The target is a helix-turn-helix domain-containing protein from Actinomycetes.

Target sequence: MSEAADRNPRVRLTSSSETGRAALATTDAAYYIGLAPATLKKWRVTGDGPPYVKIGTRIVYLVEDLHAWLLAHRIK

Starting antibody Fv, numbered sequentially along the heavy (H:) and light (L:) chains, with unprefixed residues below belonging to the target: VH: EVQLEESGPELVKPGASVKISCKASGYSITLYYTNWLRQKPGQGLEWIGWVHRENTRYNEKFKDKATLTADTSSSIVYMHLSSLTSDDNAVYFCTRRFSLDGLDYWGEGTLLTVSS VL: DILMTQTPLSLPVSLGDQASISCRSSQSLLDDLGNNLLEWYLQKPGQSPTLLIYKASNRASGVPDRFSGSGSGTDFTLKISRVEAEDLGVYYCFQQIELPATFGAGTKLEVK

Backbone model:
């Protein structure tokens, strides 16, 4: 468990990844795949990169999808 | 085996709508962006847009003409074309895109003929 | 919108000749990762297009090594070292670095 995530709303990086919920915001998703958040933002427009889910105005990436995307690159 | 199976040819009257289907097999449509293209008789290729889950982007030229949807549970992607005129006579292709690797598998194309 | 200009529009060849097709884009196709996001497609008569080259120079799976792509930025070339009958058709360059994604007008490769 993360002290900051439990009691401090200013940092949310770890709550999604720590819960194993497999949903990450753009910055955390970029970190997960080793790329810049700006790259993911550009790819959301062009239809490249890992798939994403839109919930209202929020964008999340399912870790399952990020993992599958990485594996497809390694196999190729 | 990866396959994109489009619905068959359509002959429709002006002003009608049509819904073209693209059934994917051999892969998960949740990992790939499904793109749609148009080719008028004797002409080149035009990009219409892409769909993935509930997410879409459209060429502005087609924003009032085409609506793209995906049914992940059936692995079918749809393109709905409205207010058809003879200007919409074309073959319509679905194709998939994995990241920057290009459009690697294509449907056979759906011929749309709008008769007057 | 990024304009893709192909030359020539028609390219008559004898089988066994080398063929060269040019594509120029109105804006750079270089992304922030260093990739040149230019693709080449072949559409044989009565068929769907097939991917030949992605990222300017990578051959797609199953594409013979007589096909090669080169170029960067705004200038790209597709070469066929020895044209075979199955290579005849219309060749398109394509970009999806910026929406709307756009194709060149096509280059028809045909026998003299």
């Amino acid at each position: 468990m993360s002290e900051a995530a439990d009691r401090n709303p200013r940092v949310r990086l770890t709550s999604s990844s720590e819960t194993g919920r497999a949903a990450l915001a753009t910055t955390d998703a970029a970190y997960y795949i080793g790329l810049a958040p700006a790259t993911l933002k550009k790819w959301r427009v062009t239809g490249d990169g890992p798939p994403y889910v839109k919930i209202g105005t929020r964008i999340v990436y399912l870790v399952e999808d990020l993992h599958a995307w990485l594996l497809a690159h390694r196999i190729k | 085996e990866v396959q994109l199976e489009e619905s068959g040819p359509e002959l429709v009257k002006p002003g009608a709508s049509v819904k073209i289907s693209c059934k994917a097999s051999g892969y998960s449509i949740t990992l790939y962006y499904t793109n749609w293209l148009r080719q008028k008789p004797g002409q080149g290729l035009e990009w219409i847009g892409w769909v993935h889950r509930e997410n879409t982007r459209y060429n502005e030229k087609f924003k009032d003409k085409a609506t793209l949807t995906a049914d992940t549970s059936s692995s079918i992607v749809y393109m709905h074309l409205s207010s058809l005129t003879s200007d919409d006579n074309a073959v319509y292709f679905c194709t998939r895109r994995f990241s920057l690797d290009g459009l690697d598998y294509w449907g056979e194309g759906t011929l749309l003929t709008v008769s007057s | 919108d990024i304009l893709m200009t192909q030359t020539p529009l028609s390219l008559p060849v004898s089988l066994g000749d080398q063929a060269s097709i040019s594509c120029r884009s109105s804006q750079s196709l270089l992304d922030d990762l260093g990739n040149n996001l230019l693709e080449w497609y072949l559409q044989k008569p009565g068929q769907s297009p097939t991917l030949l080259i992605y990222k300017a120079s990578n051959r797609a799976s199953g594409v013979p090594d007589r096909f090669s792509g080169s170029g960067s930025g705004t200038d790209f070339t597709l070469k066929i070292s020895r044209v075979e009958a199955e290579d005849l058709g219309v060749y398109y360059c394509f970009q999806q670095i910026e929406l709307p994604a756009t194709f060149g007008a096509g280059t028809k490769l045909e026998v003299k």

All structures and binding effects here are predictions from modelled interfaces, not measurements.

The first candidate puts glutamine in place of H:Arg57, a CDR-H2 residue resting against Val45. The modelled interface is plausibly more stable, and this candidate becomes the template. Glutamine keeps the Val45 contact, so the benefit may come from shedding a charge that had no salt-bridge partner.

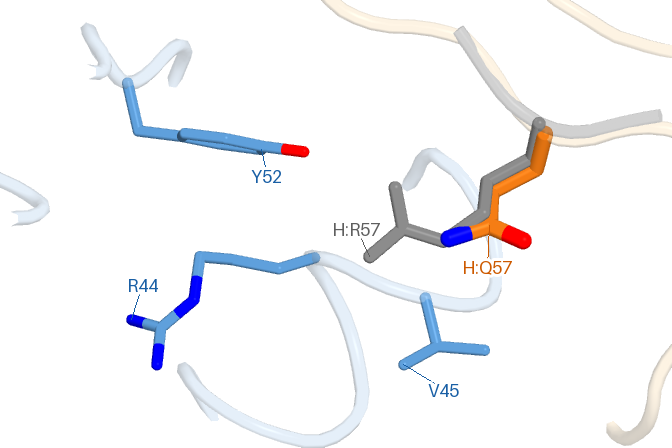
Glutamine in place of H:Arg57, with the old side chain gray, the new one orange, and target Arg44, Val45 and Tyr52 blue. Throughout, dashed lines are the polar contacts of just the one model drawn; the description keeps to bonds found in a majority of the models.

Next comes alanine in place of H:Phe98, whose ring lies against Trp69, Ala72, His73 and Lys76 from CDR-H3. Predicted binding drops sharply, and the template stands. No reliable bound arrangement emerges, probably because a methyl group cannot cover the largely helical surface that the ring did.

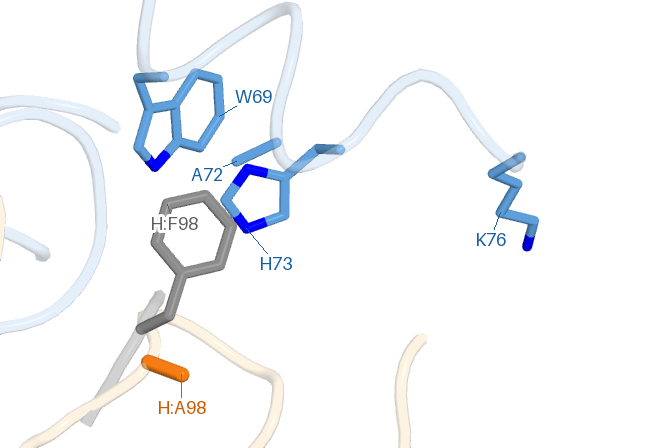
Alanine in place of H:Phe98, with target Trp69, Ala72, His73 and Lys76.

Glycine in place of H:Ser99 alters the neighboring residue, which only grazes Asp48, Trp69 and His73. This candidate is predicted to bind far less well than the template and is dropped. It cannot be placed on the target with confidence. Such light contacts hardly explain the loss, but glycine's flexibility may unsettle the loop carrying H:Phe98.

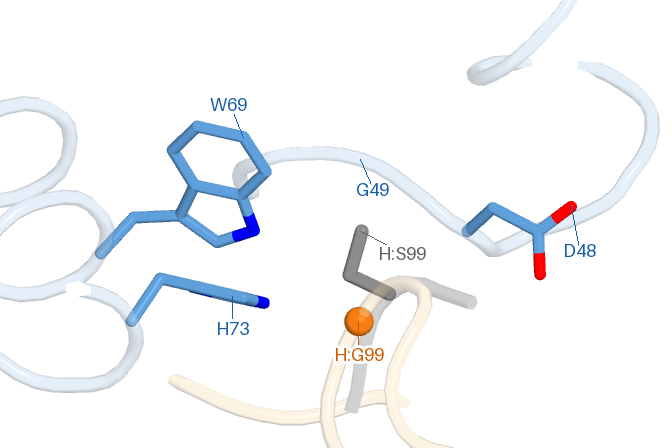
Glycine in place of H:Ser99, with target Asp48, Gly49, Trp69 and His73.

In CDR-L3, valine in place of L:Ile97 shortens a side chain that brushes Lys42 and Thr46. The prediction is essentially unchanged affinity, so isoleucine stays. Valine brushes the same residues, suggesting that the extra carbon contributes little.

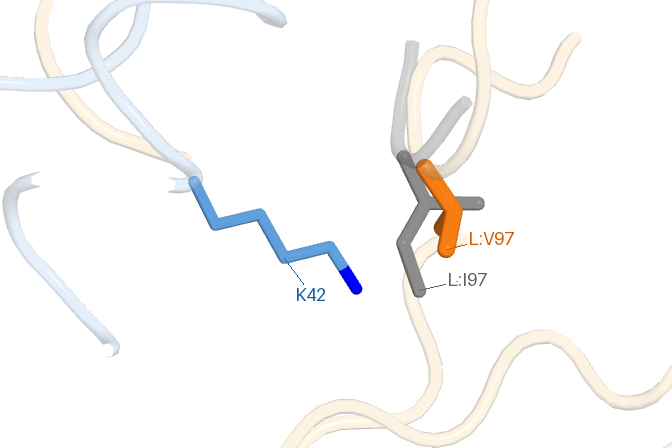
Valine in place of L:Ile97, with target Lys42.

Isoleucine in place of H:Leu100 moves the branch point of a CDR-H3 side chain lying against Trp43 and Asp48. Computed binding parallels that of the template, which is retained. Isoleucine keeps both contacts, and its backbone hydrogen-bonds to Asp48. Gains elsewhere, including a bond from H:Ser99 to the Gly49 backbone, seem offset by losses such as the contact of H:Phe98 with Trp69.

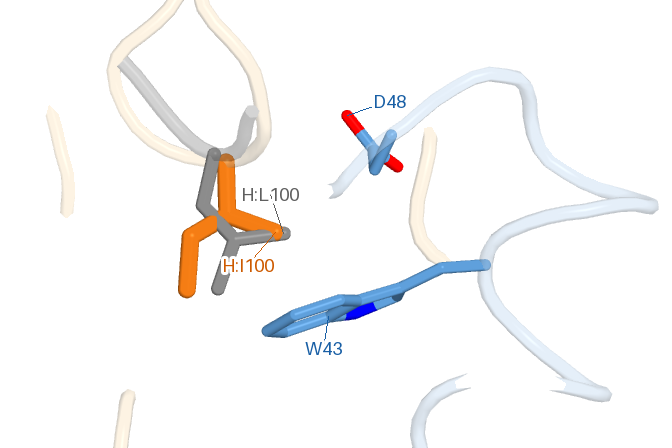
Isoleucine in place of H:Leu100, with target Trp43 and Asp48.

Phenylalanine in place of L:Leu99 changes a CDR-L3 residue that sits against Val45 and Thr46 at the end of a helix. The interface is predicted to be much less stable, so leucine stays. No dependable complex is modelled, and a likely reason is that the rigid ring needs more room than this spot offers.

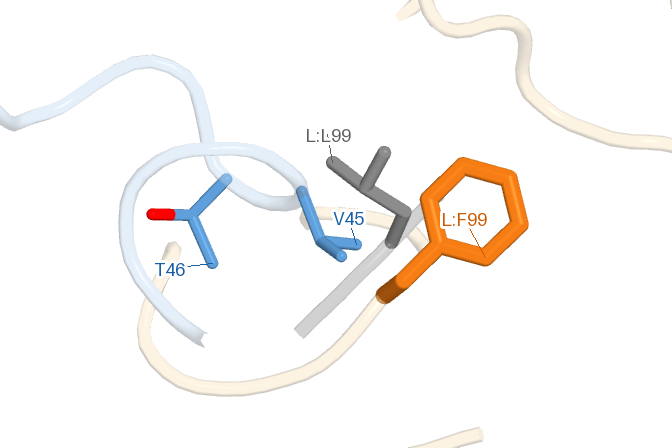
Phenylalanine in place of L:Leu99, with target Val45 and Thr46.

The next candidate has valine in place of H:Asn55, a CDR-H2 residue that touches Tyr52 and hydrogen-bonds to its backbone. Binding falls in the model, and the replacement is set aside. Valine still touches Tyr52, but its nonpolar side chain cannot make the bond, which probably explains the loss. H:Tyr33 also loses its bond to the Pro50 backbone, and H:Gln57 leaves Val45.

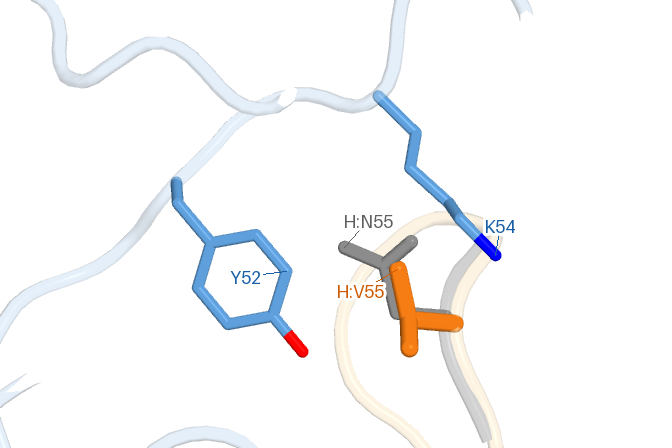
Valine in place of H:Asn55, with target Tyr52 and Lys54.

Histidine in place of L:Gln96 changes a CDR-L3 residue that hydrogen-bonds to the Thr46 backbone. This candidate is predicted to outperform the template and takes over that role. Histidine bonds to Asp48 instead, while L:Leu99 loses touch with Thr46. The acidic residue may simply be the better partner for a hydrogen-bond donor here.

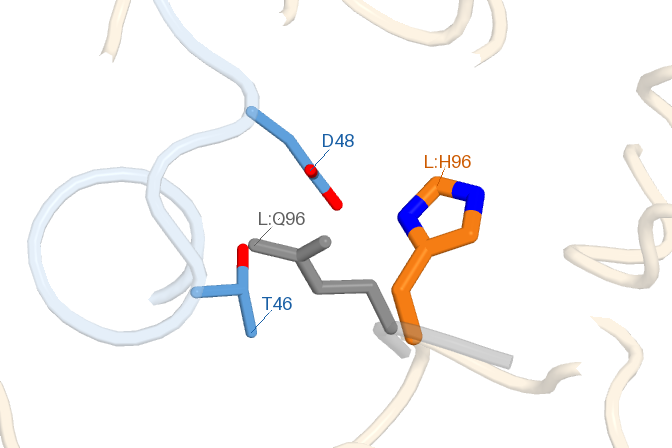
Histidine in place of L:Gln96, with target Thr46 and Asp48.

Tyrosine in place of L:His96 revisits that position and its bond to Asp48. The predicted outcome is a large loss of affinity, so histidine remains. Tyrosine lies against Thr46 and Asp48 and bonds to the Thr46 backbone, as glutamine did, but the Asp48 bond disappears and H:Ser99 leaves Trp69. Since glutamine also lacked that bond, the ring's bulk probably adds to the cost.

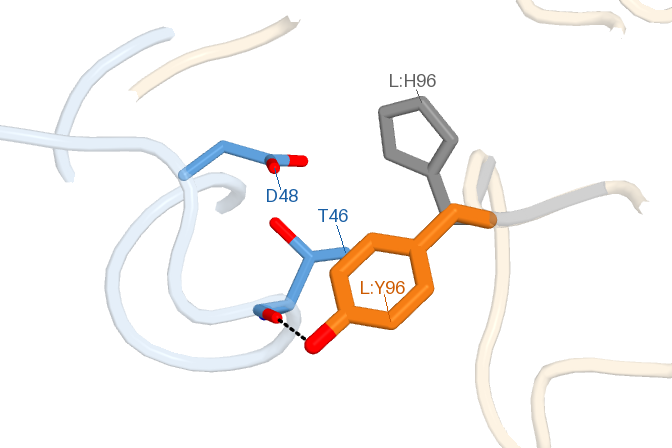
Tyrosine in place of L:His96, with target Thr46 and Asp48.

Tyrosine in place of H:Ser99 enlarges a residue that, in the current template, touches Trp69 and hydrogen-bonds to His73. The variant's computed binding falls short of the template's, and serine stays. The ring reaches Trp43, Trp69 and His73, but the His73 bond goes and H:Leu100 loses Trp43, despite new contacts from H:Tyr32 and H:Arg53. Together with the glycine result, this suggests a position suited to a small polar side chain.

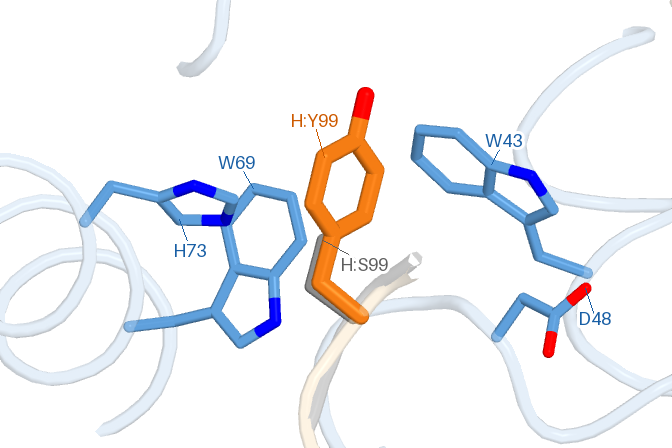
Tyrosine in place of H:Ser99, with target Trp43, Asp48, Trp69 and His73.

Asparagine in place of H:His52 removes a CDR-H2 ring that leans on Pro51. The modelled interface is plausibly more stable, and this becomes the template. Asparagine only skims Pro51, and H:Leu100 loses contact with Trp43, so the contacts do not explain the gain. A smaller residue may let the loop settle more comfortably.

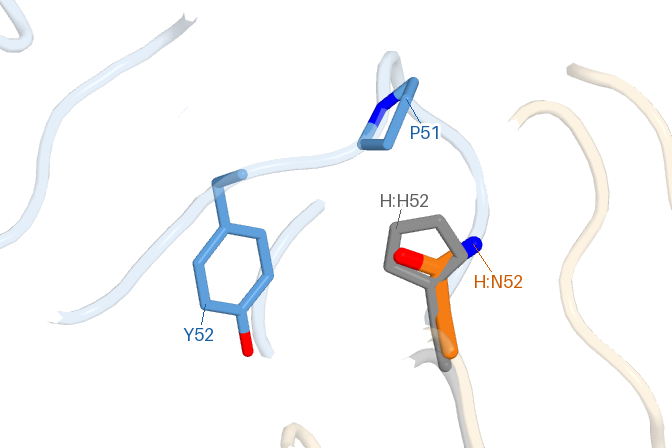
Asparagine in place of H:His52, with target Pro51 and Tyr52.

Asparagine in place of H:Asp101 neutralizes a CDR-H3 residue that forms a salt bridge with Lys76. Binding holds steady in the model, and the template is kept. Asparagine finds no lasting partner, and H:Phe98 loses contact with Trp69, Ala72 and Lys76. New contacts from H:Tyr32 to His73, H:Tyr33 to Pro50 and H:Ser99 to the Asp48 backbone may compensate.

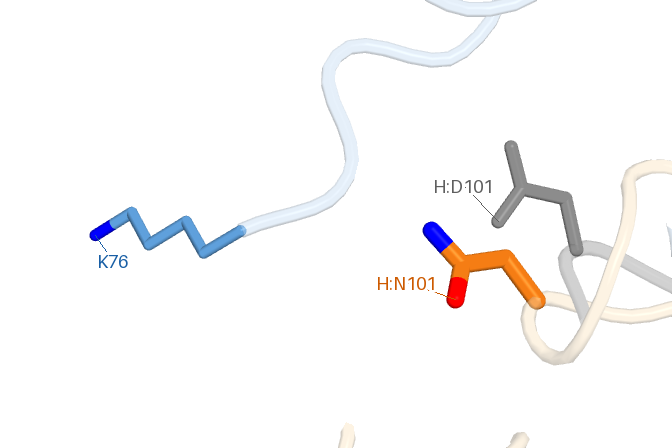
Asparagine in place of H:Asp101, with target Lys76.

Tyrosine in place of H:Arg53 changes the CDR-H2 residue that pairs with the charge of Asp65. This candidate is predicted to match the template and is not carried forward. Tyrosine hydrogen-bonds to Asp65 and lies against Pro51 and Val53, while H:Asn52 closes in on Pro51. These contacts apparently make up for the salt bridge.

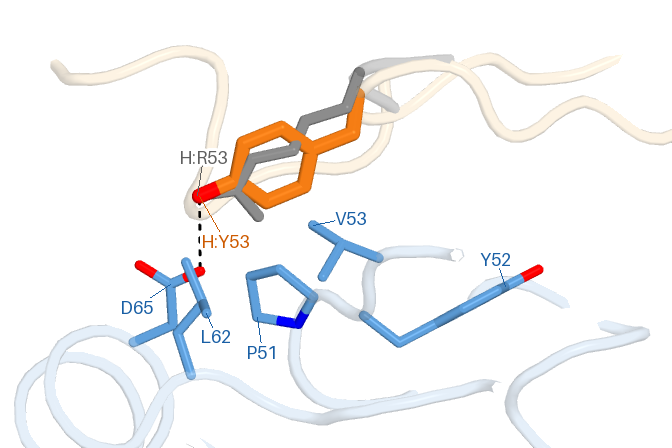
Tyrosine in place of H:Arg53, with target Pro51, Tyr52, Val53, Leu62 and Asp65.

In CDR-L1, arginine in place of L:Leu33 brings a charge to a position touching Leu35 and Trp43. No real change in affinity is predicted, so leucine stays. Arginine keeps Leu35 but loses Trp43, perhaps balanced by L:Asp32 bonding to Thr39 and H:Asp101 settling against Lys76.

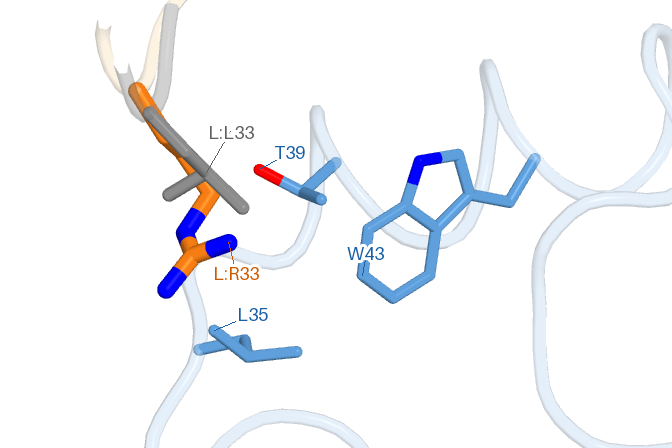
Arginine in place of L:Leu33, with target Leu35, Thr39 and Trp43.

Lysine in place of H:Arg97 alters the CDR-H3 residue that forms a salt bridge with Asp48. Its computed binding is on a par with the template's, and arginine is retained. Lysine preserves the bridge and adds a bond to the Thr46 backbone, suggesting that either positive group can serve.

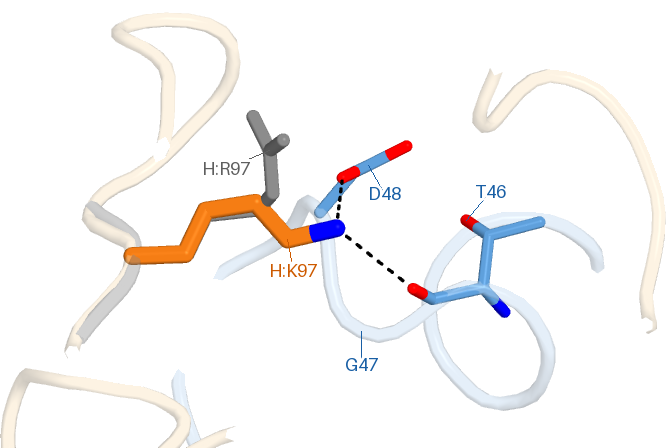
Lysine in place of H:Arg97, with target Thr46, Gly47 and Asp48.

The best design carries glutamine in place of H:Arg57, histidine in place of L:Gln96 and asparagine in place of H:His52. It is predicted to bind far better than the starting antibody, with a confidently modelled interface.

Final sequence: VH: EVQLEESGPELVKPGASVKISCKASGYSITLYYTNWLRQKPGQGLEWIGWVNRENTQYNEKFKDKATLTADTSSSIVYMHLSSLTSDDNAVYFCTRRFSLDGLDYWGEGTLLTVSS VL: DILMTQTPLSLPVSLGDQASISCRSSQSLLDDLGNNLLEWYLQKPGQSPTLLIYKASNRASGVPDRFSGSGSGTDFTLKISRVEAEDLGVYYCFQHIELPATFGAGTKLEVK

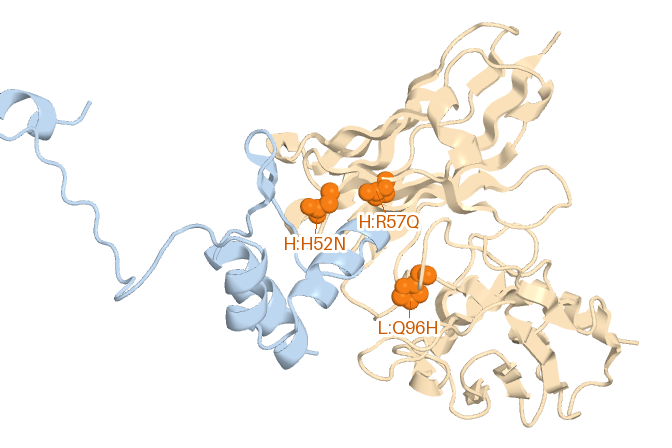
The whole final complex, with the target pale blue, the binder pale orange, and side chains that differ from the start as orange spheres.

For this target, the predictions favor an aromatic ring at H:98 against Trp69, Ala72 and His73, with a small polar serine beside it at H:99. Around Asp48, they favor histidine at L:96, a positive charge at H:97 and a branched aliphatic residue at H:100. Val45 suits leucine at L:99 and neutral glutamine at H:57, while the Pro51–Tyr52 loop suits compact asparagines at H:52 and H:55, the latter bonding to its backbone. H:Leu31, H:Tyr33 and H:Trp50 also carry the modelled interface, though they remain untested.

H:53, H:101, L:33 and L:97 tolerate the replacements tried without predicted gain. The models argue against stripping the side chains at H:98 or H:99, losing the hydrogen bond at H:55, or placing larger aromatic rings at L:96, L:99 or H:99, even where they add contacts.